User: What chemical problem does this site on succinate dehydrogenase assembly factor 2, from Rhodospirillales, pose for a 65-residue minibinder?
Target: MTGDQISADEAGLRRRLLFQSKHRGVKELDLILGRFAEAHLSQFHMAALQQFAVLLGEPDPDIYDWLVGRVPLPARLQNPVTGLLLDFTNREKTAL
Starting binder: RDILVEMAHQAVEEGEGLPEDERKSFYKKQLLFLEDQARREYKDEKDKDDAIFLIRLLLKDAIEQ

This is the structural model for those sequences.
Amino acid sequence: MTGDQISADEAGLRRRLLFQSKHRGVKELDLILGRFAEAHLSQFHMAALQQFAVLLGEPDPDIYDWLVGRVPLPARLQNPVTGLLLDFTNREKTAL
Amino acid sequence: RDILVEMAHQAVEEGEGLPEDERKSFYKKQLLFLEDQARREYKDEKDKDDAIFLIRLLLKDAIEQ
Repeated sequence: MTGDQISADEAGLRRRLLFQSKHRGVKELDLILGRFAEAHLSQFHMAALQQFAVLLGEPDPDIYDWLVGRVPLPARLQNPVTGLLLDFTNREKTAL
Repeated sequence: RDILVEMAHQAVEEGEGLPEDERKSFYKKQLLFLEDQARREYKDEKDKDDAIFLIRLLLKDAIEQ
């Protein structure tokens, strides 16, 4: 795969993940995930985008419980991207 | 699920039915009210902090729209 095709694939995936982050249909998730995506997705390359995509594929009630902190994030989802997301959410908790 | 967070959702919807020039004032009053209720009603600090976070998330966004 050429460098131009890799960049096009990343751009397409980034646009899709940004849209998915903002359109969950659960207002709290739309706000948290949407703000996170706006702040971080431009800086992600393919590996990070794929890690974020895996998280976004989980059921909304599970994502909600993980981000609020009611249920610990399962080990299979612990990676640099979900670390950034939890840090981002904690900063939101203190800033609001 | 949380009753105060549900009330924040309802406040956002109710404010959408108000004239535009009344919305921010309504949302600000709801925010102060629900924060105060959370501080009074929750004994567990984590439950209180989580409720206040979610109330603020919803209503501050509504104020800024």

Expert: The mostly helical site mixes greasy and charged side chains. The target's Leu31, Ile32, Val68 and Leu96 lie among Lys27, Glu28, Arg35, Glu92 and Lys93, so a binder must cover hydrophobic surface without stranding charges. The starting design approaches mainly through its third helix. All structures and outcomes here are computed at the interface, not measured.

User: The binder's Val5 grazes the target's Glu28 and Tyr64, and its Asp50 rests against the target's Val68. I'm worried p.Val5Phe+p.Asp50Lys might wreck binding. Should I be?

Expert: Yes, binding is predicted to worsen greatly, and no reliable complex emerges. The phenylalanine may crowd the interface, or the lysine may be repelled by the target's nearby Arg70 and Lys93. The starting design stays.

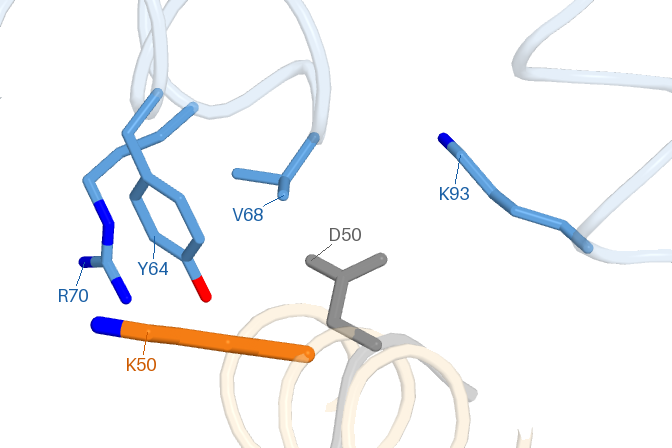
Position 50 in p.Asp50Lys, with the old side chain gray, the new one orange, and the target's Tyr64, Val68, Arg70 and Lys93 blue. Throughout, dashed lines are the polar contacts of just the one model drawn; the text counts only contacts that most of the models share.

User: The binder's Arg56 lies against the target's Leu96 and hydrogen-bonds to its backbone, while Leu58 contacts the target's Lys27 and Glu28. How does p.Arg56Lys+p.Leu58Gln change affinity?

Expert: It probably lowers it sharply, and the mutant cannot be placed with confidence. Lysine keeps the charge but lacks arginine's broad hydrogen-bonding group, and polar glutamine may cover the target's side-chain stems less well. Either could be responsible.

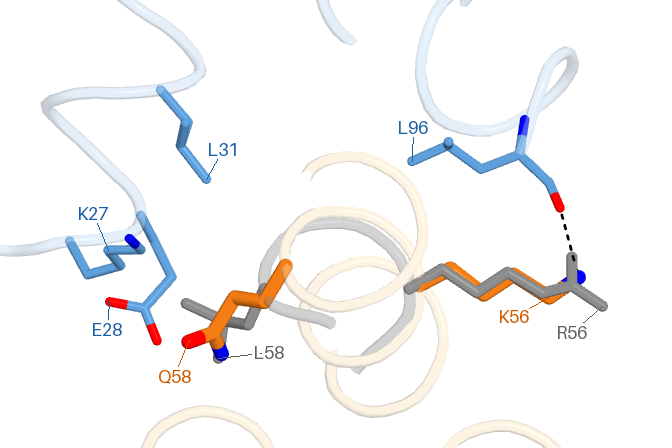
The p.Arg56Lys+p.Leu58Gln substitutions beside the target's Lys27, Glu28, Leu31 and Leu96.

User: The binder's Lys46 hydrogen-bonds to the backbone of the target's Val68. Its Phe53 nestles among the target's Ile32, Thr89, Glu92, Lys93 and Leu96. Verdict on p.Lys46Leu+p.Phe53Leu?

Expert: Strongly detrimental in the prediction, with no dependable binding mode. Leucine's side chain cannot donate a hydrogen bond at 46, and it probably underfills the ring's space at 53.

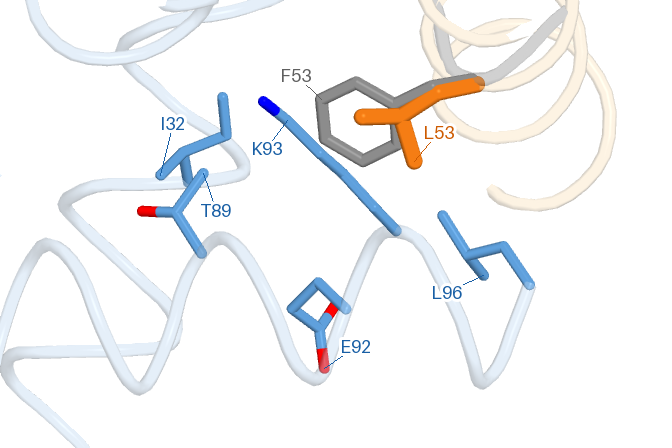
The p.Phe53Leu substitution, laid onto the earlier pose, with the target's Ile32, Thr89, Glu92, Lys93 and Leu96.

User: The binder's Leu57 touches the target's Glu28, Leu31, Ile32 and Leu96. Its Asp61 meets the target's Leu31 and forms a salt bridge with Arg35. Label p.Leu57Phe+p.Asp61Ser as gain, loss or neutral.

Expert: A large predicted loss, leaving the docking uncertain. Phenylalanine may be too bulky here, and serine has no charge to pair with Arg35.

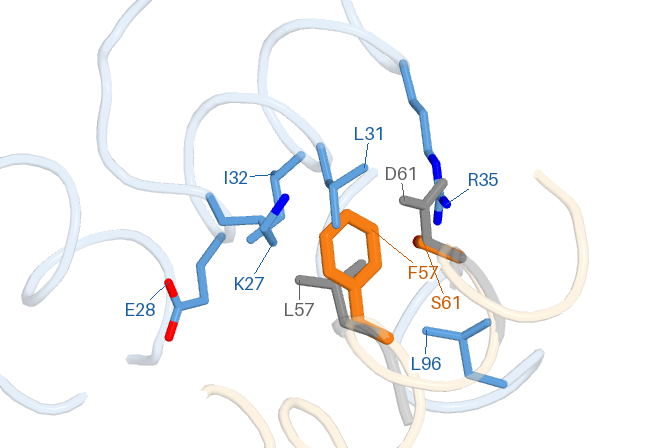
The p.Leu57Phe+p.Asp61Ser substitutions, laid onto the earlier pose, near the target's Leu31, Ile32 and Arg35.

User: The binder's Arg1, at the chain's tip, and Met7, in the first helix, make no lasting contact with the target. Should I worry that p.Arg1Pro+p.Met7Lys harms binding?

Expert: No, it is predicted to enhance binding greatly. Neither new residue engages the target, so contacts don't explain the gain. An effect on the binder's own first helix is conceivable. This becomes the best design so far, and both substitutions carry forward.

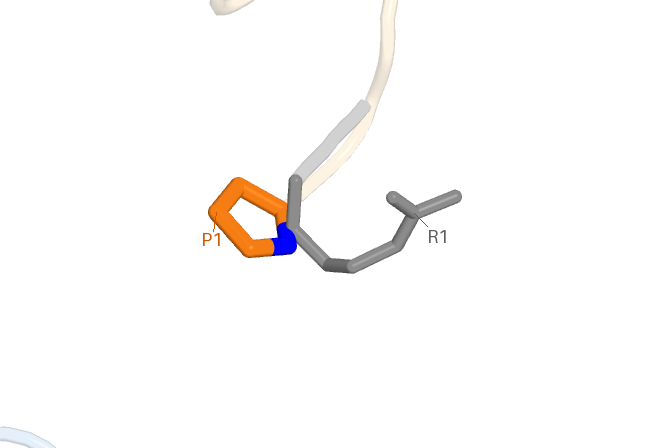
The p.Arg1Pro substitution, with no target residue close enough to draw.

User: The binder's Val5 still skims the target's Glu28 and Tyr64, and Leu57 sits among the target's Glu28, Leu31, Ile32 and Leu96. What does p.Val5Ile+p.Leu57Phe do to affinity?

Expert: It probably falls far below that of the best design so far, and no credible complex forms. The change at 5 is modest, so suspicion returns to the ring at 57, though it isn't tested alone.

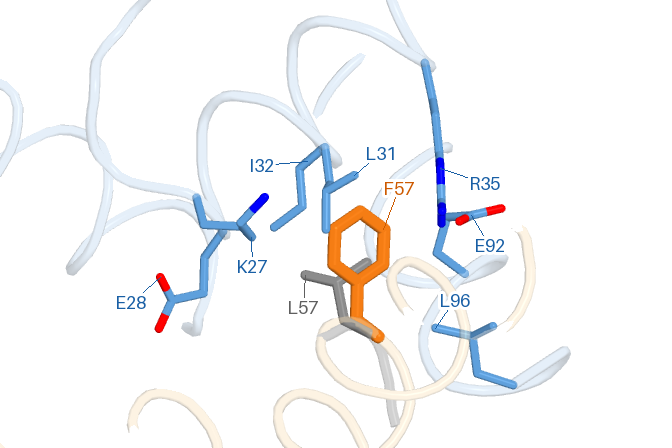
The p.Leu57Phe substitution, laid onto the earlier pose, among the target's Glu28, Leu31, Ile32 and Leu96.

User: What is the verdict on p.Leu57Phe+p.Asp61Tyr, which replaces that same leucine and the binder's partner for the target's Arg35?

Expert: Predicted to be very detrimental, with the binder's placement unresolved. Tyrosine gives up the salt bridge and adds bulk a helical turn from 57. Phenylalanine at 57 has now fared badly with three different companions, which suggests a poor fit.

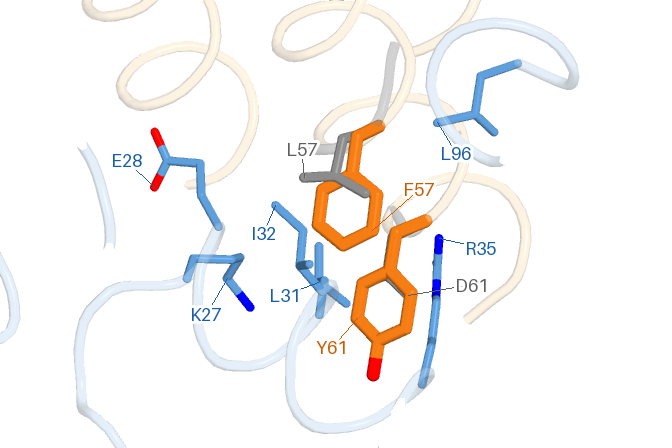
The p.Leu57Phe+p.Asp61Tyr substitutions, laid onto the earlier pose, beside the target's Leu31, Ile32 and Arg35.

User: The binder's Phe53 now contacts the target's Ile32, Glu92, Lys93 and Leu96, and Val5 brushes the target's Glu28 and Tyr64. Is p.Val5Ile+p.Phe53Ile a gain, a loss or neutral?

Expert: A heavy predicted loss, without a trustworthy pose. Like leucine, isoleucine is greasy but probably cannot match the ring's reach. The substitution at 5 may contribute too.

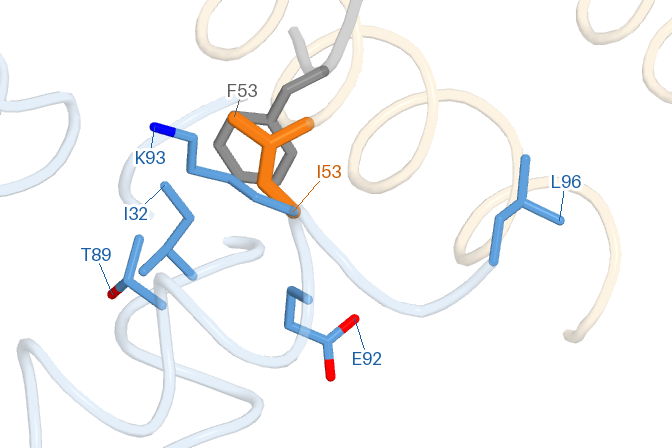
The p.Phe53Ile substitution amid the target's Ile32, Thr89, Glu92, Lys93 and Leu96.

User: The binder's Arg56 bonds to the backbone of the target's Leu96, and Leu57 covers the patch around the target's Leu31 and Ile32. Could p.Arg56Lys+p.Leu57Val spoil binding?

Expert: Yes, binding is expected to weaken severely, and no convincing arrangement appears. Both substitutions are conservative, but valine may fall short of the patch, and lysine may hold the backbone less well.

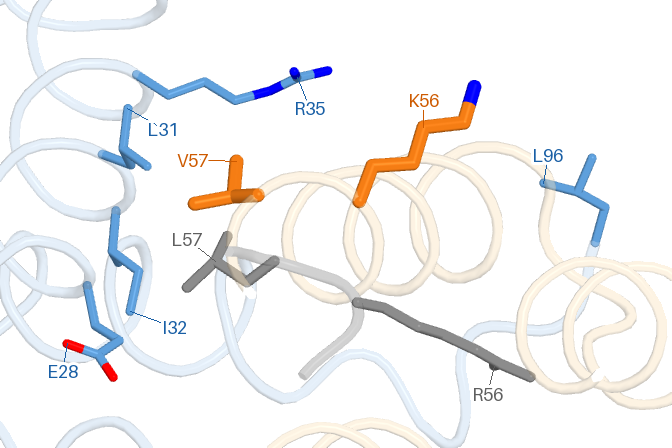
The p.Arg56Lys+p.Leu57Val substitutions near the target's Leu31, Ile32 and Leu96.

User: The binder's Asp50 leans on the target's Val68, and Leu57 on the target's Glu28, Leu31, Ile32 and Leu96. How does p.Asp50Ile+p.Leu57Tyr affect affinity?

Expert: It probably drops steeply, and the complex is too uncertain to read. Tyrosine likely shares phenylalanine's size problem at 57 and adds a hydroxyl to accommodate. Isoleucine also removes the polar group at 50.

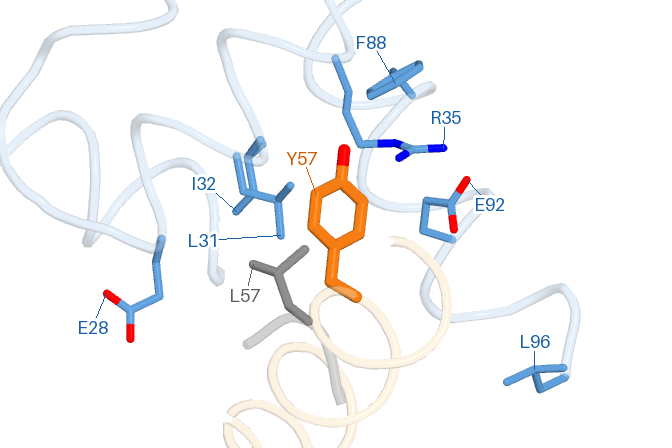
The p.Leu57Tyr substitution beside the target's Leu31, Ile32, Phe88 and Leu96.

User: The binder's Phe53 and Leu57 both touch the target's Ile32 and Leu96. Your verdict on p.Phe53Lys+p.Leu57Val?

Expert: Highly detrimental, as modelled. The binder adopts a different pose, in which neither new residue keeps hold of the target. Adding charge while shrinking the neighbouring side chain plausibly dismantles the hydrophobic anchor.

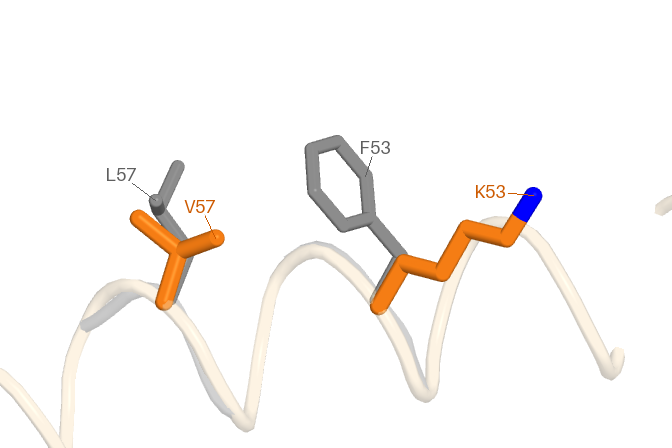
The p.Phe53Lys+p.Leu57Val substitutions, with the old binder laid onto the new pose and no target residue near enough to draw.

User: The binder's Asp2 just reaches the target's Arg70, and Asp50 contacts the target's Val68. Its Glu20 and Gln37, in the second helix, have no regular target partner. Gain, loss or neutral for p.Asp2Tyr+p.Glu20Lys+p.Gln37Arg+p.Asp50Asn?

Expert: A predicted gain. Tyr2 settles against Arg70, Asn50 keeps the Val68 contact, and Lys20 and Arg37 remain off the interface. The ring may offer arginine a broader surface, while asparagine keeps aspartate's shape without putting charge beside valine. No single substitution can take the credit, and all four enter the best design so far.

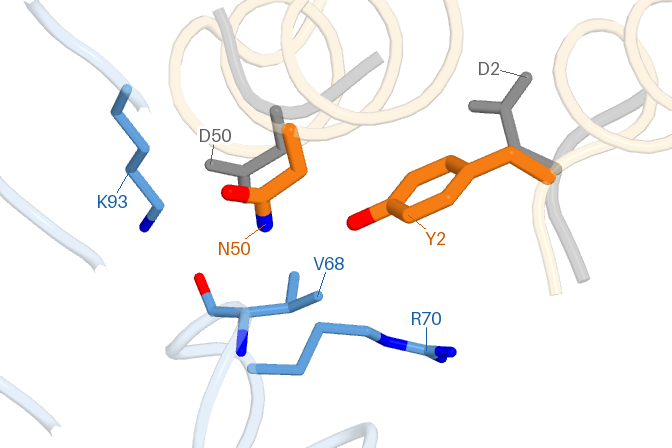
The p.Asp2Tyr+p.Asp50Asn substitutions with the target's Val68, Arg70 and Lys93.

User: The binder's Leu54 lies against the target's Glu28, Tyr64 and Val68, and Arg56 still bonds to the backbone of the target's Leu96. Should I fear for binding with p.Leu54Tyr+p.Arg56Glu?

Expert: Yes, it is predicted to deteriorate badly, with no well-defined complex. Tyrosine may overfill the space at 54. Glutamate cannot donate arginine's hydrogen bond and may be repelled by the carboxylate that ends the modelled target chain at Leu96.

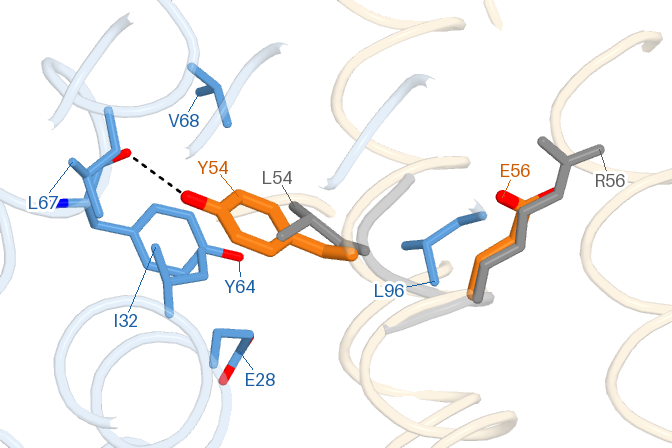
The p.Leu54Tyr+p.Arg56Glu substitutions near the target's Glu28, Tyr64, Val68 and Leu96.

User: In the binder's first helix, His9 rests on and hydrogen-bonds to the target's Glu28, while Val12 has no consistent target contact. How does p.His9Asn+p.Val12Leu change affinity?

Expert: It probably raises it. Asn9 keeps the hydrogen bond with a smaller side chain, Leu12 reaches the target's Lys27, and the binder's Val5 now sits against Glu28. Together, the substitutions may let this helix fit more snugly. Both are kept in the best design so far.

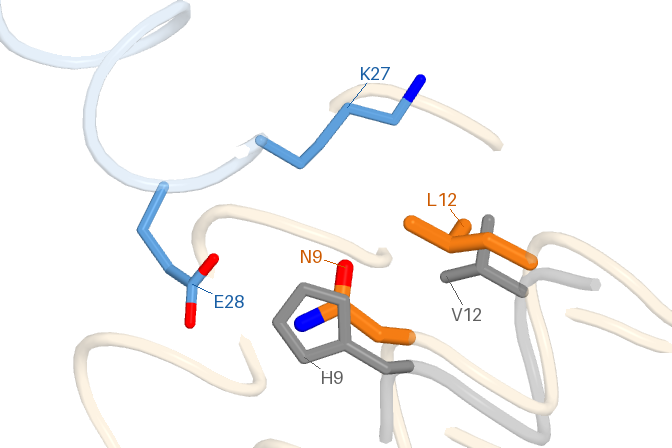
The p.His9Asn+p.Val12Leu substitutions facing the target's Lys27 and Glu28.

User: The binder's Asp49 lightly touches the target's Lys93, and Phe53 spans the target's Ile32, Thr89, Glu92, Lys93 and Leu96. Verdict on p.Asp49Glu+p.Phe53Leu?

Expert: Severely detrimental by prediction, with no secure docking. The substitution at 49 is mild and peripheral, so losing the ring is the likelier cause, consistent with the other mutants at 53.

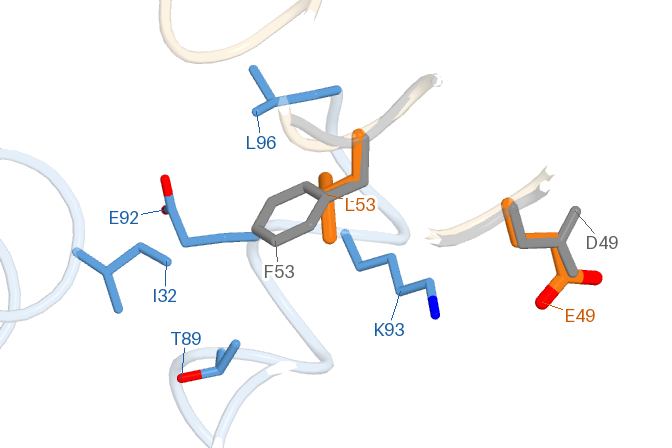
The p.Asp49Glu+p.Phe53Leu substitutions, laid onto the earlier pose, near the target's Ile32, Lys93 and Leu96.

User: The binder's Leu57 meets the target's Glu28, Leu31, Ile32 and Leu96, and Leu58 meets the target's Lys27 and Glu28. How would you label p.Leu57Ile+p.Leu58Val?

Expert: A predicted loss. Ile57 retains Leu31 and Leu96 but lets go of Glu28 and Ile32. Val58 keeps both partners, while the binder's Val5 slips off Glu28. Since isoleucine and leucine are the same size, shape seems to matter, and branching next to the backbone may also suit this helix less well.

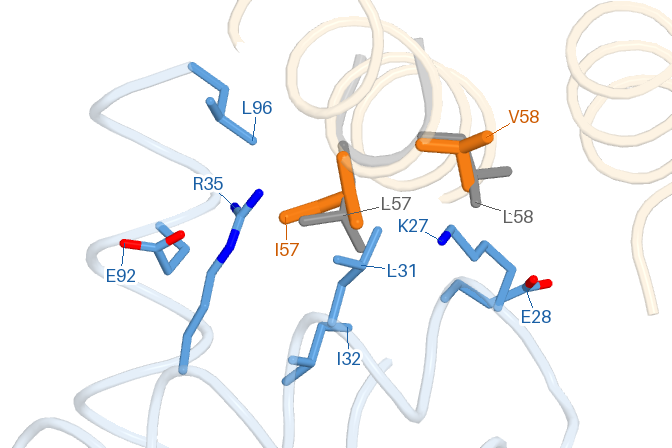
The p.Leu57Ile+p.Leu58Val substitutions with the target's Lys27, Glu28, Leu31, Ile32 and Leu96.

User: Which design comes out best overall?

Expert: The one carrying p.Arg1Pro+p.Asp2Tyr+p.Met7Lys+p.His9Asn+p.Val12Leu+p.Glu20Lys+p.Gln37Arg+p.Asp50Asn. It is predicted to bind far better than the start, with a confidently modelled interface.
Final binder: PYILVEKANQALEEGEGLPKDERKSFYKKQLLFLEDRARREYKDEKDKDNAIFLIRLLLKDAIEQ

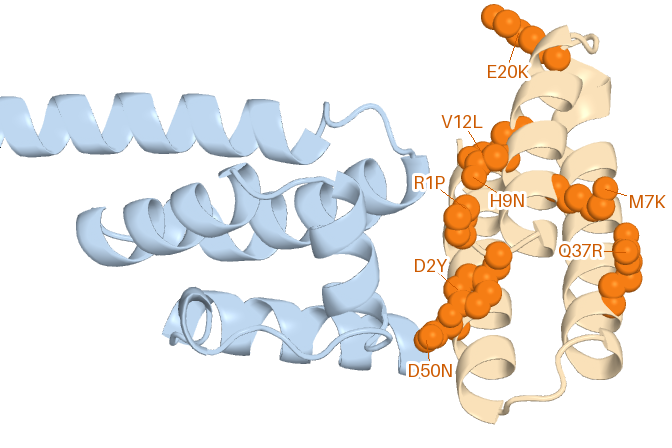
The final complex, with the target pale blue, the binder pale orange, and side chains that differ from the start as orange spheres.

User: What does this target want from a binder?

Expert: The predictions favor a closely fitted hydrophobic core on the binder's third helix. That means an aromatic Phe53 and a leucine at 57 over the target's Ile32 and Leu96, with Leu54 against the target's Tyr64 and Val68, and Leu58 along its Lys27 and Glu28.

Around that core, they favor matched polar groups. The binder's Arg56 bonds to the target's Leu96 backbone, Asp61 pairs with Arg35, and Lys46 now bonds to the Gly69 backbone. A compact polar residue suits position 50, where asparagine hydrogen-bonds to the target's Val68 backbone and Lys93. On the first helix, the favored design has a hydrogen-bond donor at 9 for the target's Glu28, flanked by aliphatic Val5 and Leu12. Tyr2's contact with the target's Arg70 does not persist in the final model, so it looks less central.

The predictions argue against losing the ring at 53, resizing or rebranching Leu57, adding bulk at 54, and replacing Arg56 or Asp61, although each of these warnings rests on combined substitutions. The predicted gains come from changes at the rim and away from the interface, with the core left intact.